Interviewer: An arginine sits amid the hydrophobic residues of one strand in our target, a sporulation protein from Bacillaceae.

The target sequence is: MLLRKYMSLNGVGSAMIDLTLPKDHYRKGEKLSGKFHINGGIVDQLLTKIECQLVMIYENGKKEEIIDTRIVAITHALETEEKDMYSFVYQIPDDLPGEHAGARYLFRTKLKFEEGQDSVDEDYVTIQ

The starting minibinder, 90 residues long, is: NNLNIYIHLTKKDAEEAFEEIFEELKEIFKEDKGVKFVPTLILRKDKATLEFLFENLSDENLAEVLKAIFEVLGDEEYKIEIFNLGGEEQ

Backbone model:
């Protein structure tokens, strides 16, 4: 038990998050419906937030701009191996910078805990 | 009632308002295990949206939720939208 807790604080066997999107290509202004899937780890963990950001990466990967930040406050203590799901409904901005400068987009999702390292998921998408 | 409440305001102090409303809602529902709600803060440029998704919200509790929102926001400039997603006894 104490060893499992120590491992979890260092990200080993910690709960995981995965953003599932319906596709990987979108138009500006398009509304998408996805899901955050949470899978419990090897110990009970207190989840505090899901943070999901639309990130633009440009200048050949040298710069990032955070376009949108979505923070879901969680009121749930996650049990070992428990599965949970949160809906993700998102409207892609219609004023995004063009892709002609080599811009790439991704959703960066973080599952945050009361203590321990964040769990991170990244999903690349094409936005035209 | 299954309801979505959206509050649109400028980004200034949106994080503090979101957390204060969330604390008020937890207090309102601390003894009511049948109500589920999902609070989300959305930040874009200089604008913010507070999104609250409710399942099984009674009319009485809706009034308490709105009162909490108005008390926290006070005289701030904001816009509220409420969408009923299945409160017709679905």

How do they meet?

Designer: The binder's second strand pairs with that strand, with backbone hydrogen bonds from binder P39, L41 and L43 to target A73, I71 and T69. Binder I42 rests against the arginine, target R70. All structures and binding effects here are computed, not measured.

Interviewer: What happens with binder swaps F to K at position 22, R to H at 44 and L to I at 53?

Designer: Predicted binding is reduced. In the binder's first helix, K22 only grazes target A73, where phenylalanine packed. Binder H44 trades a salt bridge to target D68 for hydrogen bonds. Either loss could matter; position 53 makes no lasting contact.

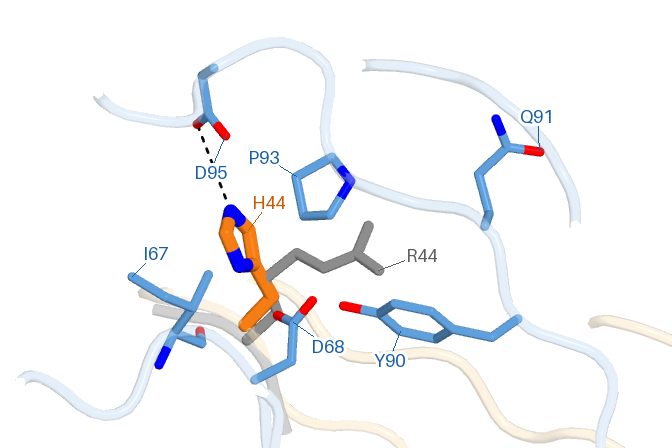
R to H at 44 near target D68 and D95, with the old side chain gray, the new orange and target residues blue. Throughout, dashed lines are the polar contacts of just the one model drawn; some don't hold up in repeat predictions, and the text doesn't count them.

Interviewer: And L to I at both 41 and 43, with R to E at 44?

Designer: Predicted affinity decreases sharply, and no reliable binding arrangement emerges. Glutamate may repel target D68, though the isoleucines could contribute.

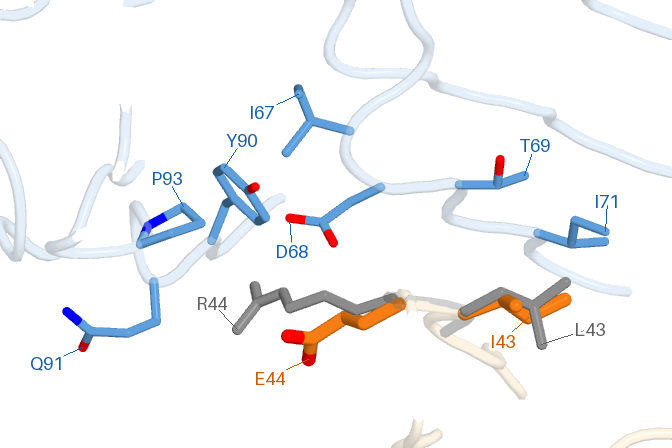
R to E at 44 and L to I at 43, near target D68 and T69.

Interviewer: What about T to S at position 10 and I to Q at 42?

Designer: The predicted effect is positive, making this the best design so far. Binder Q42 still lies against target R70 and adds a hydrogen bond, as its amide can accept one from arginine. That plausibly helps, although the swap at 10, outside the interface, comes with it.

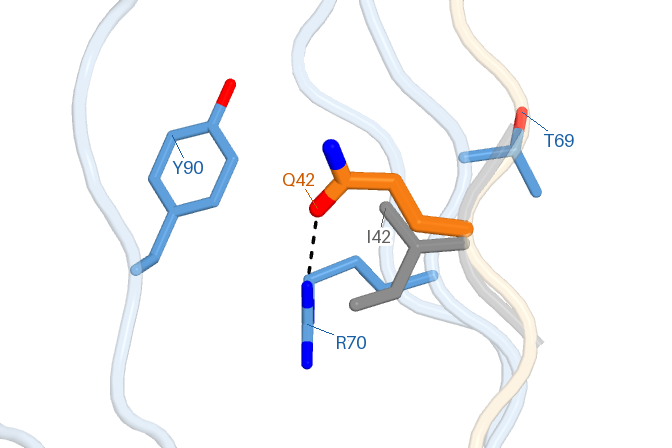
I to Q at 42, beside target R70.

Interviewer: Building on that, L to P at position 43?

Designer: It is predicted to destabilize the complex greatly, leaving the binder's placement uncertain. Proline lacks a backbone amide hydrogen and suits strands poorly, so it probably breaks the pairing with target T69.

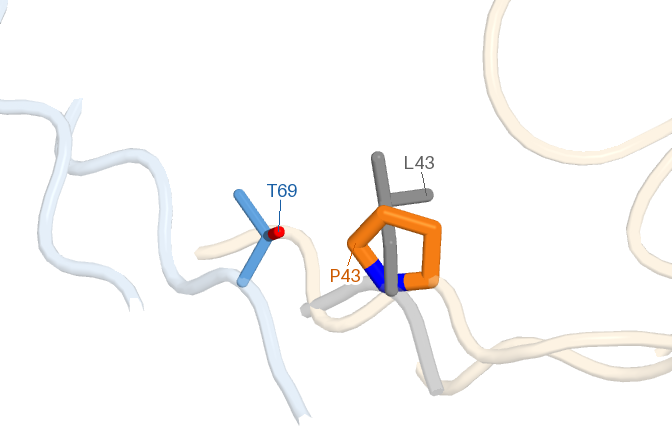
L to P at 43, beside target T69.

Interviewer: How about L to M at position 9, P to V at 39 and N to Q at 61?

Designer: Predicted binding is improved, and all three swaps carry forward. Binder V39 keeps the backbone bond to target A73, binder F18 gains contact with target I71, and positions 9 and 61 stay off the interface. Valine may steady the strand, but its effect isn't isolated.

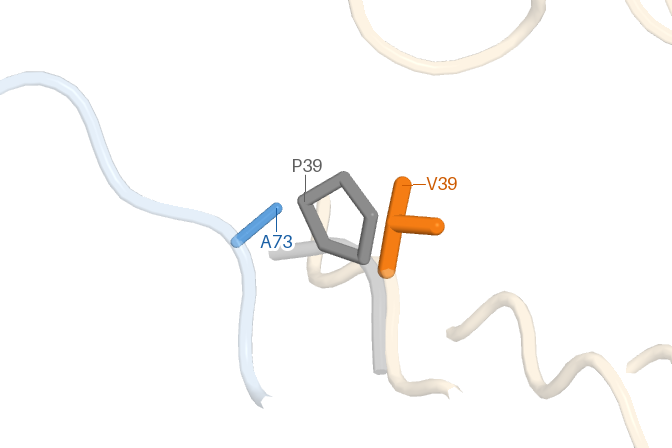
P to V at 39, beside target A73.

Interviewer: What does E to W at position 51 do?

Designer: This mutant is predicted to bind far worse. E51, on the binder's third strand, forms a salt bridge with target R70, while tryptophan makes no lasting contact. That charge pair appears important.

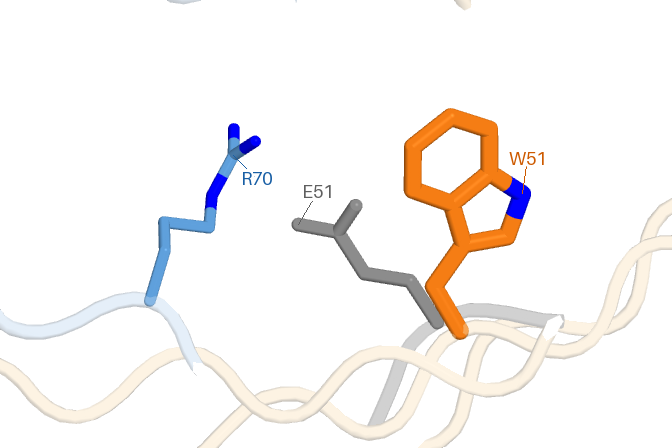
E to W at 51, with target R70.

Interviewer: And T to Y at position 40, L to S at 43 and R to E at 44?

Designer: The predicted effect is strongly negative, with no dependable model of the complex. Glutamate cannot replace arginine's bridge to target D68, and tyrosine may be too bulky where threonine skimmed the target strand.

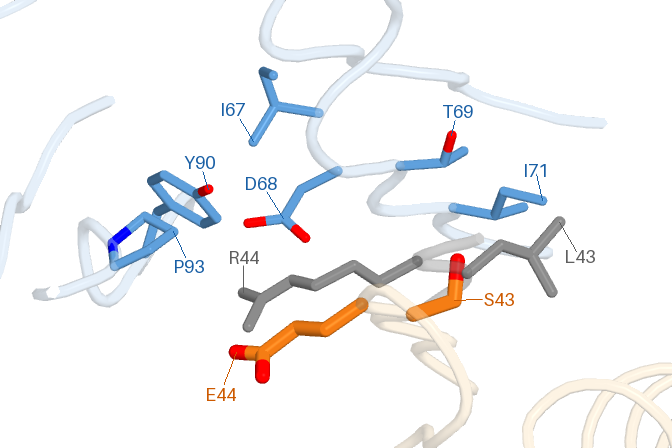
R to E at 44 and L to S at 43, near target D68 and T69.

Interviewer: V to W at position 39, with L to H at 43?

Designer: Predicted binding is greatly reduced. Both positions paired with the target backbone, but the mutant cannot be placed reliably, so contacts don't reveal the cause.

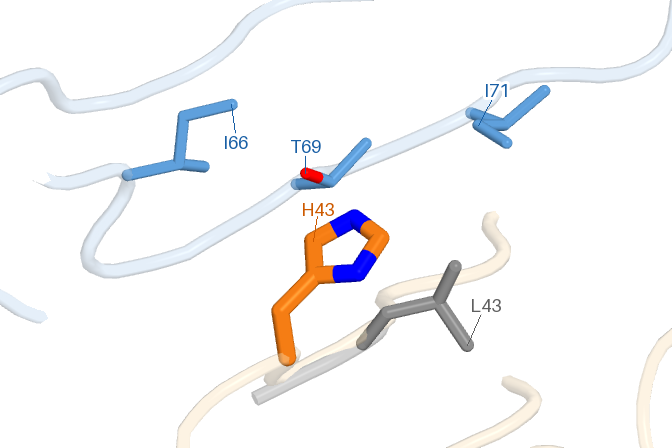
L to H at 43, overlaid on the earlier design's pose, near target I66, T69 and I71.

Interviewer: What about F to W at position 22, K to Y at 26 and Q to L at 42?

Designer: Predicted affinity decreases steeply. All three new side chains touch the target, but hydrogen bonds from binder K26 to target T75 and binder Q42 to target R70 vanish. Added hydrophobic contact apparently doesn't compensate.

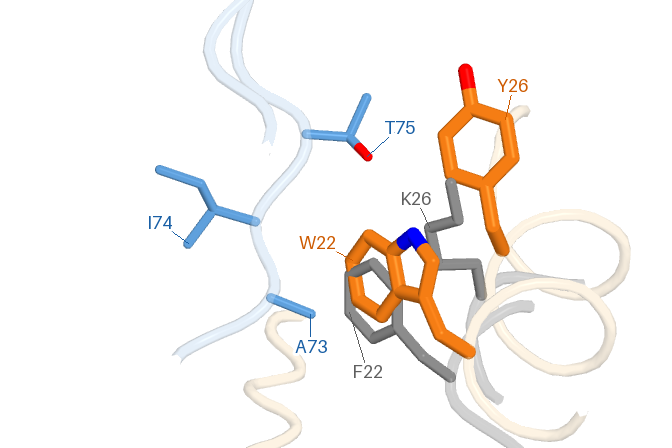
F to W at 22 and K to Y at 26, near target A73, I74 and T75.

Interviewer: Suppose K to R at position 26, L to F at 41 and R to K at 44?

Designer: That is predicted to bind much worse. The binder sits differently: its residue 41 pairs with target T69 instead of I71, its K44 bridges to target D95 instead of D68, and its residue 26 loses target T75. Keeping charge and hydrophobicity doesn't guarantee the same fit.

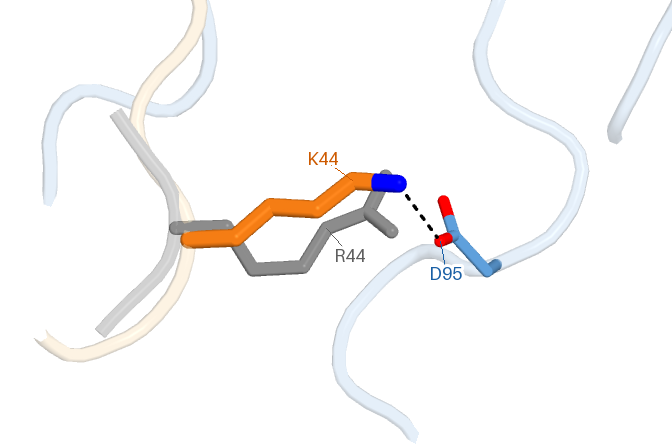
R to K at 44 near target D95, with the old binder overlaid on the new pose.

Interviewer: And F to I at position 18, E to W at 19 and R to P at 44?

Designer: These are predicted to destabilize the complex severely, and no trustworthy arrangement remains. They remove the ring covering target I71 and A73 and the charges paired with target K49 and D68. Any could be responsible.

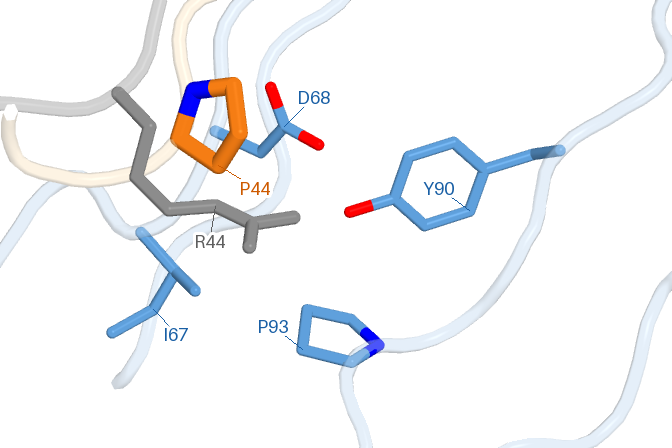
R to P at 44, near target D68 and P93.

Interviewer: How do T to V at position 40, L to A at 41 and Q to I at 42 fare?

Designer: Predicted binding is reduced. Binder A41 keeps its backbone bond to target I71 but loses the side-chain packing, and binder I42 cannot hydrogen-bond to target R70. Closer contact from binder V40 seems insufficient to offset this.

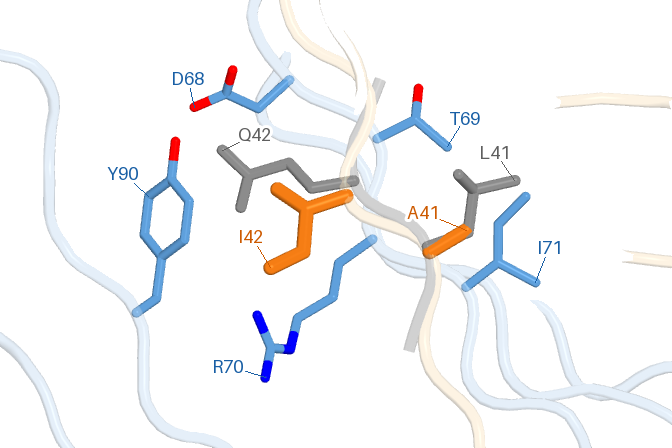
L to A at 41 and Q to I at 42, near target R70 and I71.

Interviewer: E to I at position 19, with L to F at both 41 and 43?

Designer: The predicted effect is strongly negative. The bridge to target K49 disappears and the strand slips two residues, pairing binder F41 with target T69 and binder F43 with target I67. Both mutants carrying F41 move, suggesting the ring fits poorly against target I71.

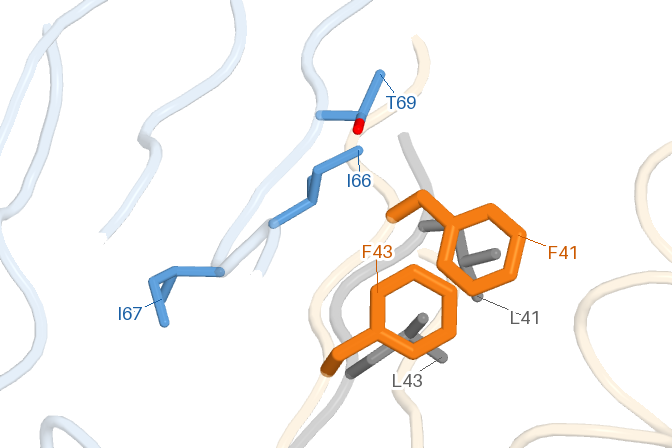
L to F at 41 and 43 near target I67 and T69, with the old binder overlaid on the new pose.

Interviewer: What of T to V at position 40, L to S at 43 and R to E at 44?

Designer: Predicted affinity decreases. Binder S43 retains the backbone bond to target T69, but binder E44 puts negative charge beside target D68. The earlier mutant differing only by tyrosine at 40 suffers more, so valine seems better tolerated in this setting.

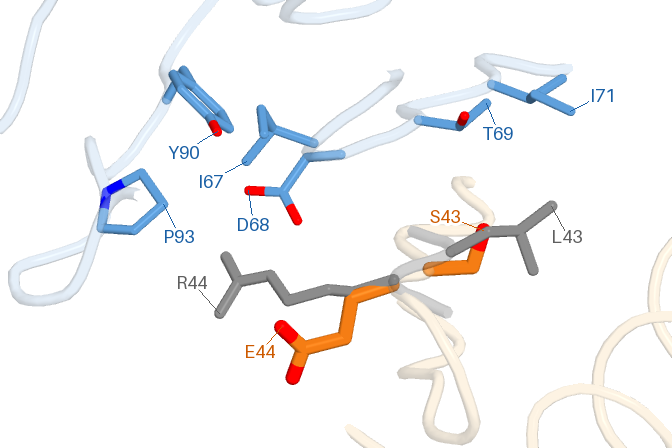
R to E at 44 and L to S at 43, beside target D68, T69 and P93.

Interviewer: And T to V at position 40, Q to I at 42 and F to Y at 52?

Designer: This mutant is predicted to bind worse. Binder residue 42 again loses its hydrogen bond to target R70, a likely contributor, and binder F18 parts from target I71. Position 52 stays out of contact.

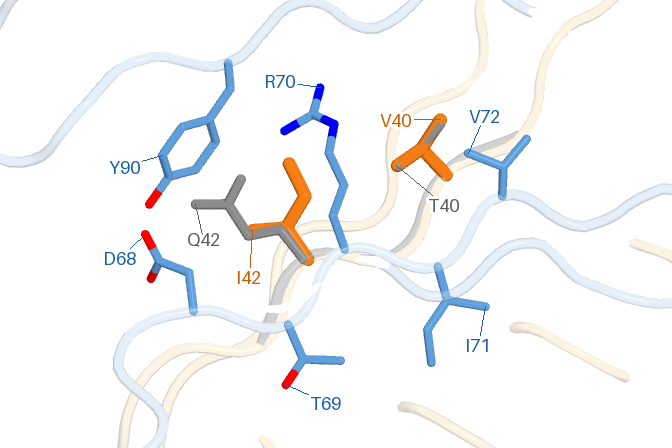
Q to I at 42 and T to V at 40, near target R70 and V72.

Interviewer: F to P at position 22, T to M at 40 and Q to S at 42?

Designer: The predicted effect is negative. Binder S42 hydrogen-bonds to target R70 without packing against it. Proline may also distort the first helix, where binder E19 loses its bridge to target K49.

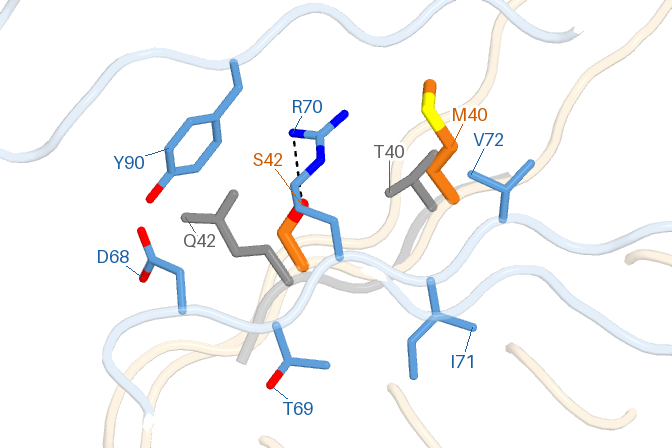
Q to S at 42 and T to M at 40, near target R70 and V72.

Interviewer: What about F to V at position 22?

Designer: Predicted affinity increases, so this becomes the best design so far. Valine keeps contact with target A73 but gives up I74, while binder F37 reaches target T75 and binder K45 bridges to target D95. A smaller hydrophobic side chain may let the binder settle more snugly.

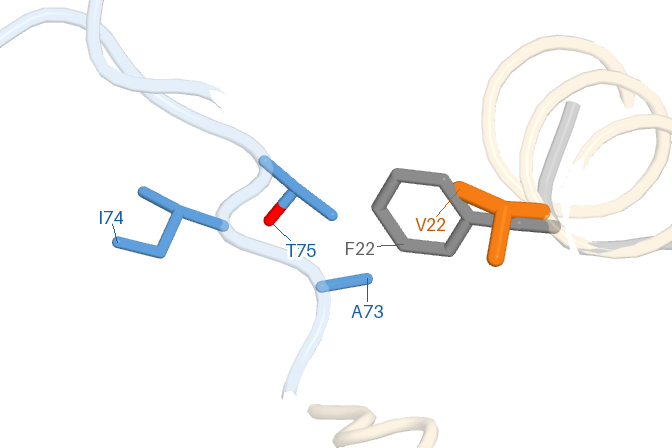
F to V at 22, near target A73, I74 and T75.

Interviewer: From there, L to I at position 41 and R to M at 44?

Designer: Predicted binding is sharply reduced. Binder I41 preserves leucine's contacts, but methionine loses the bridges to target D68 and D95, and binder E19 and K45 lose theirs too. The missing charge is the likelier cause.

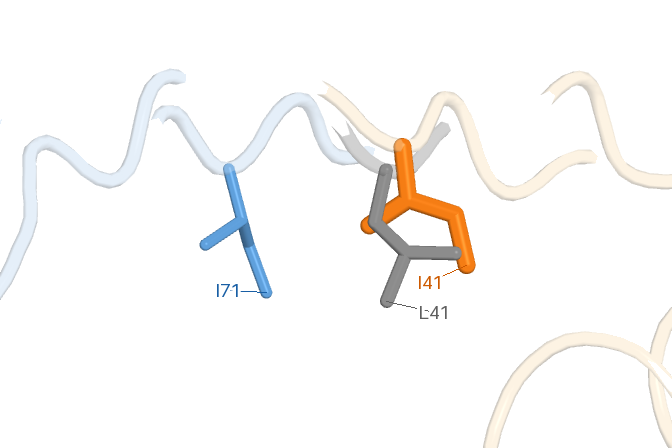
L to I at 41, beside target I71.

Interviewer: Which design comes out best overall?

Designer: The one carrying M9, S10, V22, V39, Q42 and Q61, which is predicted to bind far better than the start, with a confidently modelled interface.

Its sequence is: NNLNIYIHMSKKDAEEAFEEIVEELKEIFKEDKGVKFVVTLQLRKDKATLEFLFENLSDEQLAEVLKAIFEVLGDEEYKIEIFNLGGEEQ

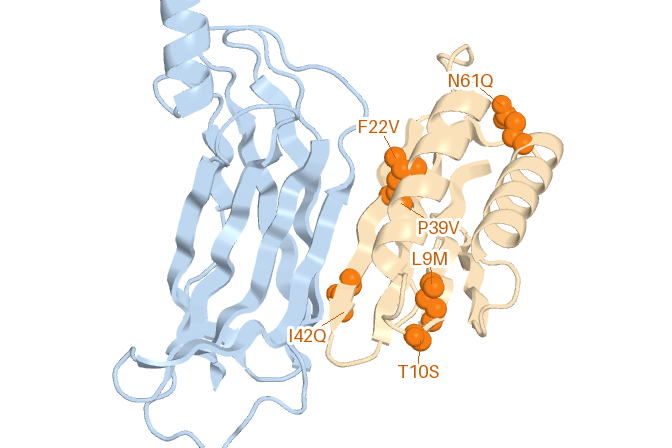
The final complex, with the target pale blue, the binder pale orange and side chains changed from the start as orange spheres.

Interviewer: So what does this target want from a binder?

Designer: The predictions favor a strand whose positions 39, 41 and 43 pair with target A73, I71 and T69, using valine, leucine and leucine. They favor binder Q42 and E51 around target R70, binder R44 by target D68 and D95, binder K45 by target D95, and binder E19 opposite target K49. On the helix, binder F18 and a small hydrophobic residue at 22 cover target A73.

They disfavor proline at 43 and tryptophan at 51. Judging from combined swaps, they also disfavor phenylalanine or alanine at 41, a purely hydrophobic side chain at 42, and giving up arginine at 44.